# Designing a nanobody for a greasy patch with one charge

The target is an ester cyclase from Myxococcota, and the sequence shown may be only one domain of it. The site is built mostly from small or greasy residues: isoleucine, valine, alanine and glycine, with a threonine and a methionine nearby. Among them sits an arginine, whose positive charge is costly to bury without a partner. A binder therefore has to cover a nonpolar surface closely and also answer that charge. The binder here is a nanobody, a single antibody domain that reaches its target mainly through three loops, CDR1 to CDR3.

Both the structures and the verdicts on binding below are computed, with the verdicts resting on how predicted interfaces score; nothing has been measured in a lab.

Target sequence: MASMTKTDVIRRYYDELFNAGRTELVHELLAEDYVNHSTGSPDQPRDREGVAQVVRALRVAFPDLRYTIDDLVASDDAVVARTTMTGTHRGDFFGIAATGRAIRVSQITIERFRGERIVAHWRLTDELALMRQLGVIA

Starting nanobody: QVQLVESGGGLVQPGRSLRLSCAASGYTVRDYAHAWYRQAPGKQRELVASILVDGATNYADSVKGRFTISRDNGKNTVYLQMNSLKPEDTAVYYCNVIARDYWGQGTQVTVSS

Predicted complex (target, then binder):
Amino acid sequence: MASMTKTDVIRRYYDELFNAGRTELVHELLAEDYVNHSTGSPDQPRDREGVAQVVRALRVAFPDLRYTIDDLVASDDAVVARTTMTGTHRGDFFGIAATGRAIRVSQITIERFRGERIVAHWRLTDELALMRQLGVIA
Amino acid sequence: QVQLVESGGGLVQPGRSLRLSCAASGYTVRDYAHAWYRQAPGKQRELVASILVDGATNYADSVKGRFTISRDNGKNTVYLQMNSLKPEDTAVYYCNVIARDYWGQGTQVTVSS
Repeated sequence: MASMTKTDVIRRYYDELFNAGRTELVHELLAEDYVNHSTGSPDQPRDREGVAQVVRALRVAFPDLRYTIDDLVASDDAVVARTTMTGTHRGDFFGIAATGRAIRVSQITIERFRGERIVAHWRLTDELALMRQLGVIA
Repeated sequence: QVQLVESGGGLVQPGRSLRLSCAASGYTVRDYAHAWYRQAPGKQRELVASILVDGATNYADSVKGRFTISRDNGKNTVYLQMNSLKPEDTAVYYCNVIARDYWGQGTQVTVSS
């Protein structure tokens, strides 16, 4: 029940919300009081509507965006996911015009649950590799 | 401390050319991608051109074939060569370091008869 439900939520989080762009799922998968503790700037919304904004922005930048789950480690109230993010840079990416460059970067997330919904999120993305692959940093 | 200084703007007639310069200090131009943006009165700032670390370039459709971004790593300077200027190119032009949110103060380009 709980373990299958939490890992099923994380699979939907990546496969449906991010990979398929189904942003309405933020209301189903994330708690009303969800907090993203790993926003990139103070101006980025930390709530679940902020997640929908990020998904839309990422899919503009990378229309072929794909997160592949490489590993899941679950506890009673958390799931840690190790993922690989891939895509081809074909649209605006936070002010960076399309480069045509392919990316492949590692990511680790911690998703804290309350019941069957994600209530808190921490993330570390290999952003240096990302910027180098896009050609914006040497 | 990082500083970007744009120059080379001015008033020119349609069909003429200008070269904008972006002199950088406090960092090495070779190590970062750069962009030129422009902002016309009452409009949002728009990307004009960019140059990546390896020299690859990209341009807005409205300037393709007329504008060229380049750099001189020895002079630590980024350039925008603007040929066949049109009244619609009238704007303040800004230089930007893409990976770091550093901007110059801008240089005015006015294309008018």

Residues are numbered sequentially along each chain, not by an antibody scheme. In the starting model, the binder's CDR1 residues Asp31 and Ala33 make backbone hydrogen bonds with the target's Ala138 and Val136, and Tyr32 between them rests on Ile137. In CDR2, Leu52 covers Thr99 and Gly135, Val53 lies along Gly135 to Ala138, and Asp54 forms a salt bridge with Arg101. Ile98 and Ala99 in CDR3 meet Ile96, Val136 and Ile137, while framework residue Leu47 touches Ala97.

Each step changes two binder residues in the working design, the best one so far.

## Step 1: Positions 33 and 53

The mutations are leucine in place of Ala33 in CDR1 and glutamate in place of Val53 in CDR2. Together they are expected to make a much weaker binder, so the working design stays as it was. Ala33 had bonded through its backbone to the target's Val136 and rested on it, while Val53 bonded to Gly135 and covered the greasy run through Ala138. The variant's model is too uncertain to show what replaces these contacts. A likely problem is glutamate's charge against a nonpolar surface, though leucine's added bulk may matter too.

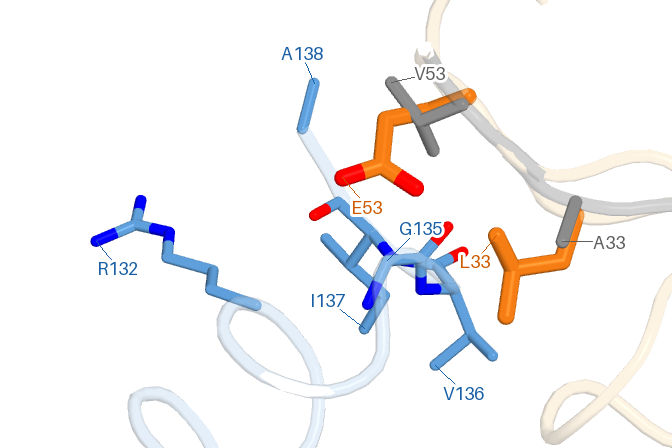
Glutamate in place of Val53 and leucine in place of Ala33, laid onto the earlier design's pose, with old side chains gray, new ones orange and target residues, including Gly135, Val136 and Ile137, blue. The close-ups each come from a single predicted structure, whose polar contacts are dashed; the discussion ignores those that don't recur across predictions.

## Step 2: Positions 31 and 52

Here tyrosine replaces Asp31 in CDR1, and glutamate replaces Leu52 in CDR2. The pair is predicted to be strongly deleterious and is not kept. Asp31 held the target's Ala138 through a backbone hydrogen bond, and Leu52 sat against Thr99 and Gly135. No reliable new contacts can be read from the variant's model. Swapping a greasy side chain for a charged one at position 52 probably costs nonpolar contact, but the effect of tyrosine cannot be separated from it.

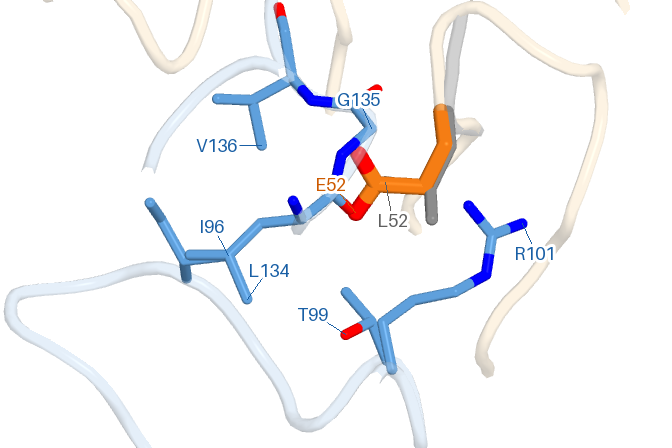
Glutamate in place of Leu52, laid onto the earlier design's pose near the target's Thr99, Arg101 and Gly135.

## Step 3: Positions 32 and 54

Phenylalanine takes the place of Tyr32 in CDR1, and glutamate the place of Asp54 in CDR2. Predicted binding is reduced, plainly but not drastically, and the working design is unchanged. Both replacements are conservative, and the model keeps both old contacts: Phe32 still rests on the target's Ile137, and Glu54 still pairs with Arg101. The contacts therefore don't explain the loss. It may come from the missing hydroxyl, from the longer acid, or from both.

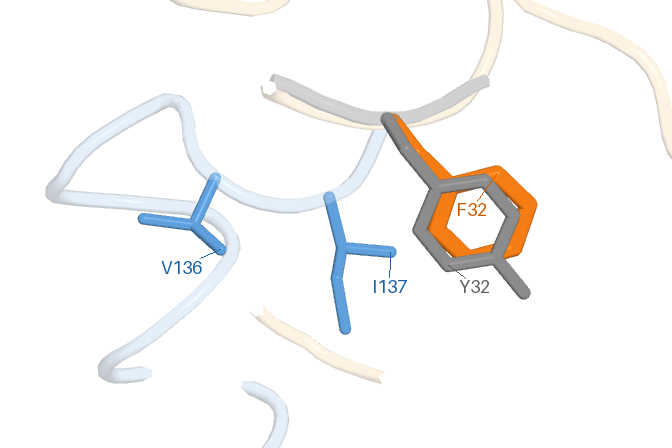
Phenylalanine in place of Tyr32, beside the target's Val136 and Ile137.

## Step 4: Positions 98 and 100

Both mutations are in CDR3: methionine in place of Ile98 and threonine in place of Arg100. The variant is expected to be a stronger binder, and both mutations are carried forward into the working design. Ile98 had touched the target's Ile96 and Val136; Met98 keeps only Val136. Its neighbor Ala99 shifts from Val136 and Ile137 to Val136's neighbor in the patch, Ile96. Position 100 has no steady target contact before or after. This reshuffling is not an obvious gain, so the contacts leave the improvement largely unexplained, and the two mutations share the credit.

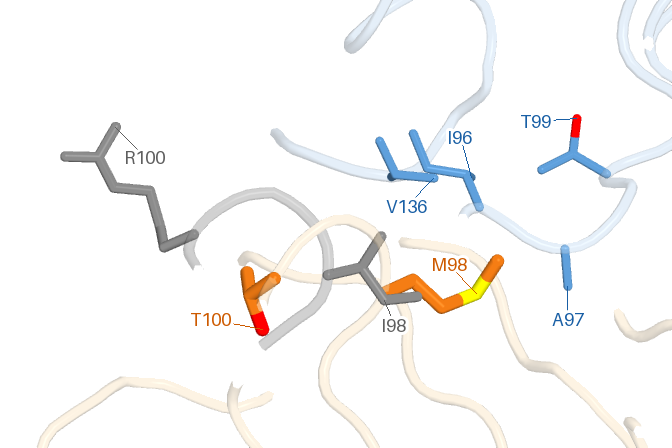
Methionine in place of Ile98 and threonine in place of Arg100, near the target's Ile96 and Val136.

## Step 5: Positions 52 and 53

In CDR2, serine replaces Leu52 and histidine replaces Val53. This pair is predicted to be highly deleterious, and the working design keeps its leucine and valine. In that design Leu52 now reaches the target's Arg101 as well as Thr99 and Gly135, and Val53 still combines its backbone bond to Gly135 with cover over Val136, Ile137 and Ala138. The variant's own contacts are too uncertain to describe. Both new side chains are more polar than the old ones, which probably suits this greasy surface poorly.

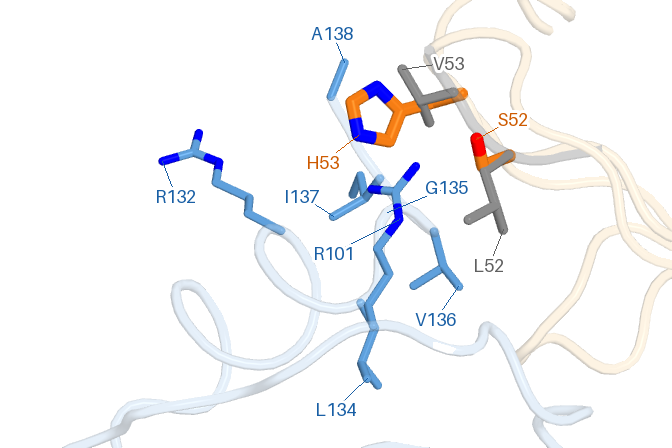
Histidine in place of Val53 and serine in place of Leu52, laid onto the earlier design's pose near the target's Gly135, Val136 and Ile137.

## Step 6: Positions 52 and 54

Asparagine stands in for Leu52, and tyrosine for Asp54, both in CDR2. A much weaker binder is expected, so neither is kept. Leu52 had covered the target's Thr99, Arg101 and Gly135, and Asp54 had supplied the salt bridge to Arg101. The new arrangement cannot be read with confidence. Tyrosine carries no negative charge to pair with the arginine, which is a plausible reason for part of the loss, alongside the polar asparagine.

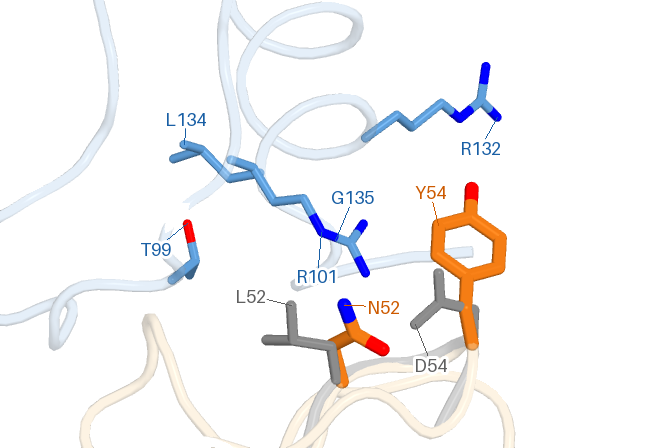
Asparagine in place of Leu52 and tyrosine in place of Asp54, laid onto the earlier design's pose near the target's Thr99, Arg101 and Gly135.

## Step 7: Positions 31 and 99

Valine replaces Asp31 in CDR1, and glutamate replaces Ala99 in CDR3. Predicted binding is greatly reduced, and the working design stands. There, Asp31 both bonds through its backbone to the target's Ala138 and rests on it, while Ala99 sits against Ile96. The variant's model gives no dependable view of either new residue. Glutamate is larger than alanine and charged, a doubtful match for an isoleucine; what valine contributes is unclear.

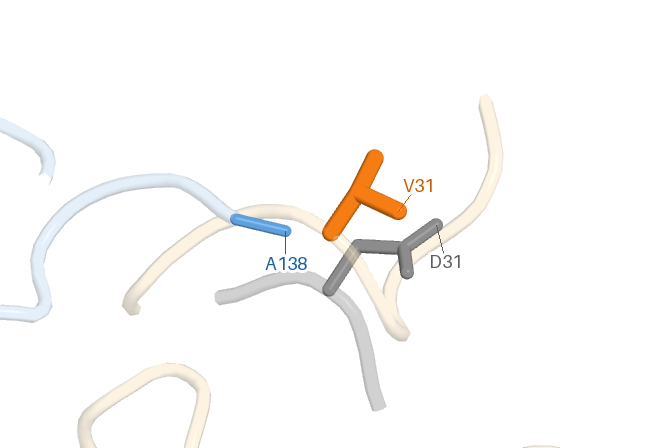
Valine in place of Asp31, beside the target's Ala138.

## Step 8: Positions 56 and 58

These two mutations lie toward the end of CDR2: glycine in place of Ala56 and threonine in place of Asn58. They are predicted to be beneficial as a pair, and both join the working design. Contacts are faint throughout. Residue 56 grazes the target's Arg101 before and after, and residue 58 goes from brushing Ala98 and Thr99 to brushing Ala98 alone. Nothing here accounts for the gain, and the pair doesn't show which mutation matters.

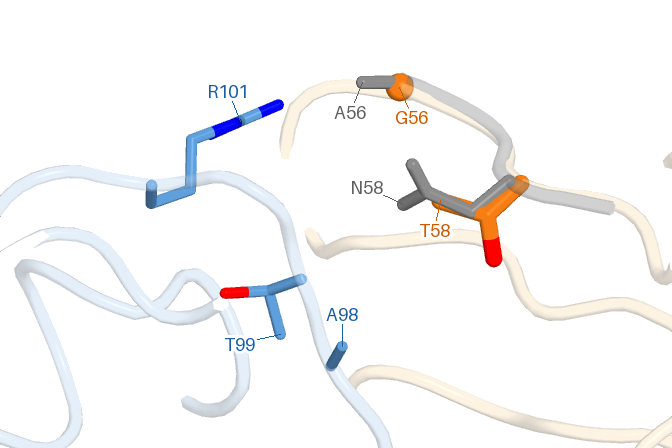
Threonine in place of Asn58 and glycine in place of Ala56, near the target's Ala98, Thr99 and Arg101.

## Step 9: Positions 52 and 53 again

This time both replacements are nonpolar: isoleucine for Leu52 and alanine for Val53. Even so, the variant is expected to be a far weaker binder, and the working design is kept. Leu52 had covered the target's Thr99, Arg101 and Gly135, and Val53 had spanned Gly135 to Ala138. The new contacts are not modelled reliably. Alanine is smaller than valine and probably covers less of the greasy patch, so being nonpolar may not be enough.

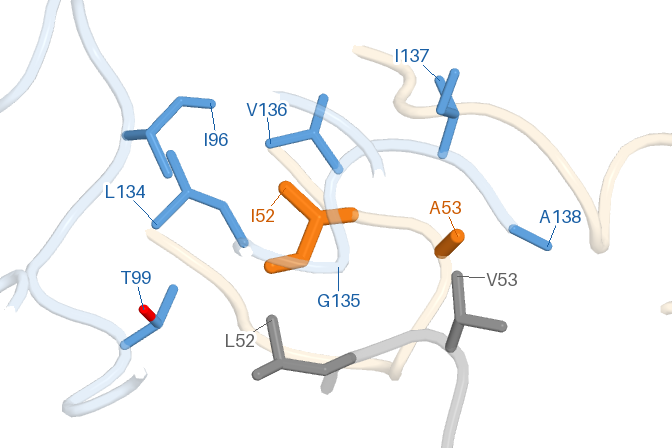
Alanine in place of Val53 and isoleucine in place of Leu52, near the target's Thr99, Gly135, Val136 and Ile137.

## Step 10: Positions 52 and 99

Isoleucine again replaces Leu52, now joined by leucine in place of Ala99 in CDR3. The combination is predicted to be severely deleterious and is dropped. This model is clear enough to read. Ile52 keeps the target's Thr99 and Gly135 but loses Arg101, while Leu99 keeps Ile96 and adds Val136. Around them, Val53 gives up Val136, and Met98 trades Val136 for Ile96. The bulkier Leu99 may be displacing its neighbors, so its extra contact comes at a price.

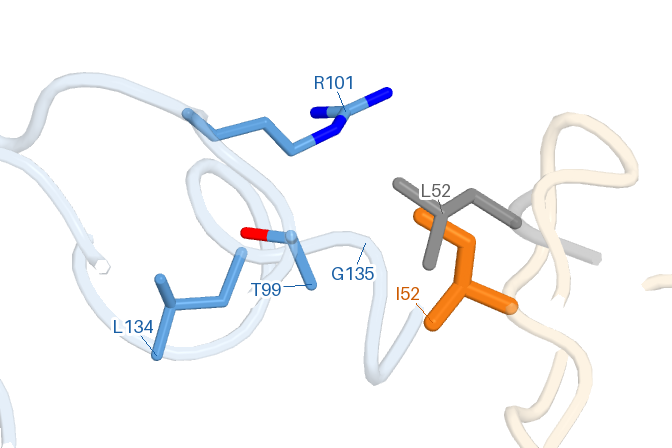
Isoleucine in place of Leu52, near the target's Thr99, Arg101 and Gly135.

## Step 11: Positions 32 and 56

Threonine replaces Tyr32 in CDR1, and aspartate replaces Gly56 in CDR2. Predicted binding falls sharply, leaving the working design in place. Tyr32 had rested on the target's Ile137; Thr32 only brushes Val136. Meanwhile Asp56 gains a salt bridge with Arg101, which Gly56 merely grazed. That new charge pair does not rescue the variant. Losing the broad aromatic ring over the isoleucine is a likely cause.

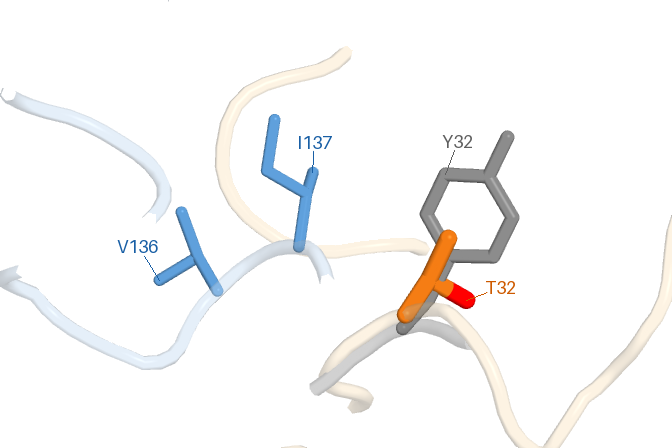
Threonine in place of Tyr32, near the target's Val136 and Ile137.

## Step 12: Positions 32 and 52

Threonine at position 32 returns, paired with phenylalanine in place of Leu52. The result is expected to be a much weaker binder, and the working design carries on. Thr32 once more loses the target's Ile137 for a slight touch on Val136. Phe52 holds on to Thr99 and Gly135 but not Arg101. Nearby, Val53 loses Val136 while Met98 gains Ile96. Threonine's small side chain probably leaves Ile137 poorly covered, and phenylalanine's bulk does not make up for it.

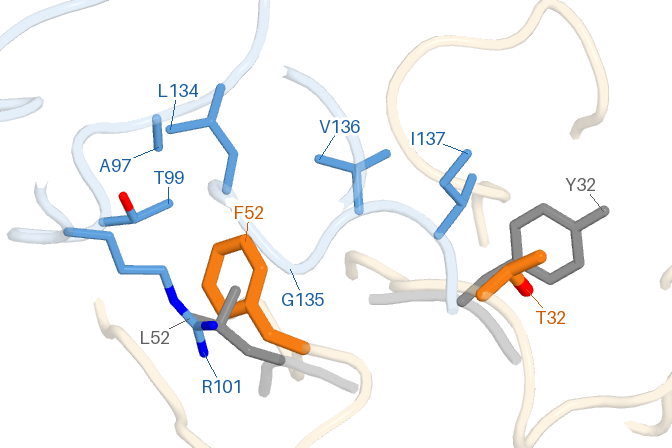
Phenylalanine in place of Leu52 and threonine in place of Tyr32, near the target's Thr99, Arg101, Gly135 and Ile137.

## Step 13: Positions 31 and 98

Tyrosine replaces Asp31, and leucine replaces Met98. The pair is predicted to be strongly deleterious, so aspartate and methionine remain. Asp31 had bonded to and rested on the target's Ala138, and Met98 had sat against Val136. The variant's contacts are too uncertain to interpret. Leucine is also greasy, so polarity offers no reason to blame it, and the cause stays open.

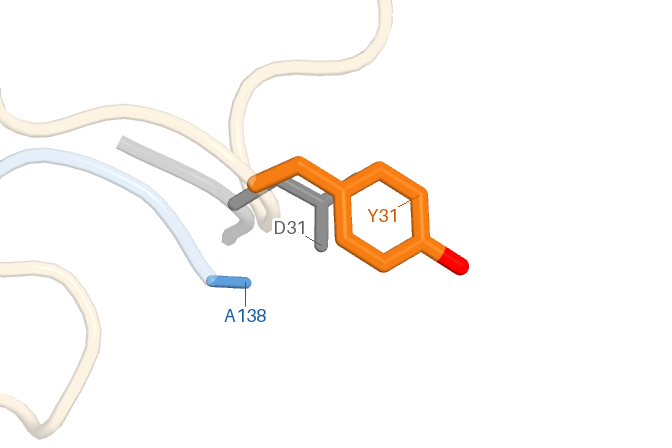
Tyrosine in place of Asp31, beside the target's Ala138.

## Step 14: Positions 31 and 99 again

Phenylalanine takes over from Asp31, and glutamine from Ala99. Predicted binding is much reduced, and neither mutation is kept. The contacts at stake are Asp31 with the target's Ala138 and Ala99 with Ile96; what follows them cannot be modelled confidently. Glutamine is uncharged but still larger and more polar than alanine, which probably fits poorly beside Ile96.

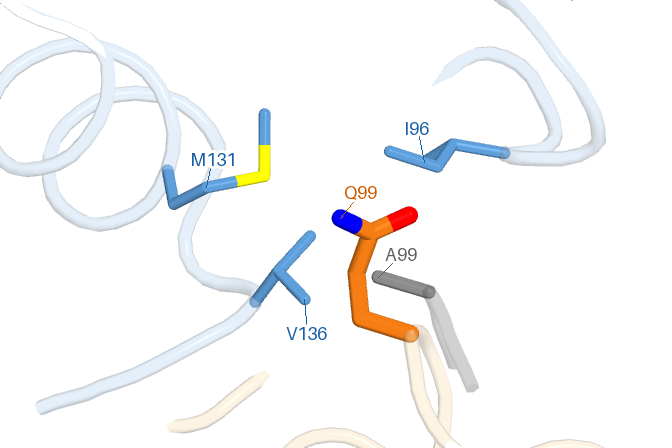
Glutamine in place of Ala99, near the target's Ile96, Met131 and Val136.

## Step 15: Positions 52 and 58

Methionine replaces Leu52, and isoleucine replaces Thr58, both in CDR2. The variant is expected to be a weaker binder, by a plain rather than a large margin, and the working design stays. Met52 retains all of leucine's partners on the target: Thr99, Arg101 and Gly135. Ile58 exchanges a light touch on Ala98 for firmer contact with Thr99. On contacts alone this looks harmless, so they do not explain the loss.

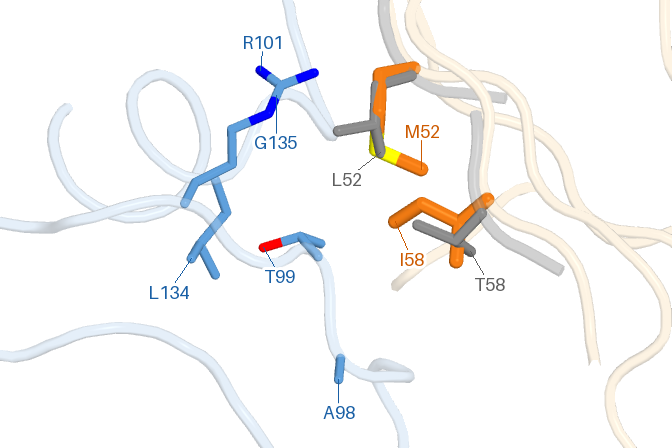
Methionine in place of Leu52 and isoleucine in place of Thr58, near the target's Ala98, Thr99, Arg101 and Gly135.

## The best design

The overall best is the working design left after step 8, which carries Met98, Thr100, Gly56 and Thr58. It is predicted to be a much stronger binder than the starting nanobody, with moderate confidence in its modelled interface.

Final nanobody: QVQLVESGGGLVQPGRSLRLSCAASGYTVRDYAHAWYRQAPGKQRELVASILVDGGTTYADSVKGRFTISRDNGKNTVYLQMNSLKPEDTAVYYCNVMATDYWGQGTQVTVSS

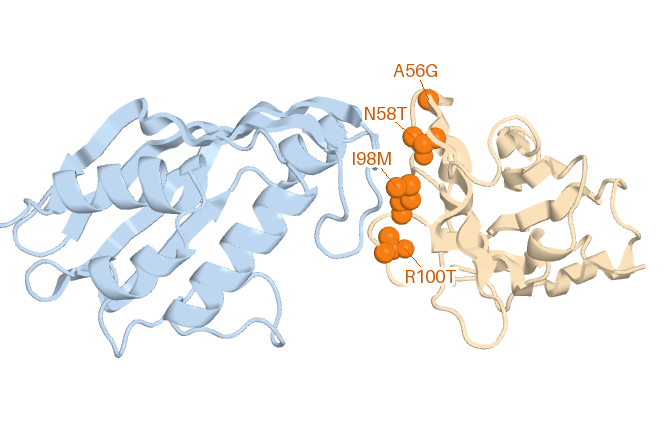
The whole final complex, with the target pale blue, the binder pale orange and the side chains that differ from the start shown as orange spheres.

## What this target wants from a binder

The predictions favor a binder that keeps CDR1 and CDR2 close to the target's greasy stretch from Gly135 to Ala138. Every mutation was tested alongside another, so these lessons are tendencies, not isolated effects.

At position 53, valine is favored: charged, polar and smaller replacements all appear in much weaker predicted binders. Position 52 favors leucine. Polar and charged residues fare badly there, and so do isoleucine and phenylalanine, while methionine appears in a milder loss. Position 32 favors an aromatic ring over Ile137, with tyrosine the safest choice; phenylalanine comes with a plain loss and threonine with large ones.

For Arg101, an acid at position 54 is favored, and aspartate looks better than glutamate. A second acid at position 56 does not offset the loss of Tyr32. Aspartate is also favored at position 31, where valine, tyrosine and phenylalanine all accompany large losses, though the contacts don't say why. Small alanine suits position 99 better than glutamate, glutamine or leucine, and alanine at 33 is best left alone, on the evidence of a single variant.

Methionine at 98 and threonine at 100 are favored as a pair, as are glycine at 56 and threonine at 58. The broader caution is that an added contact, even a salt bridge, is no guarantee of better predicted binding if it disturbs the close nonpolar fit.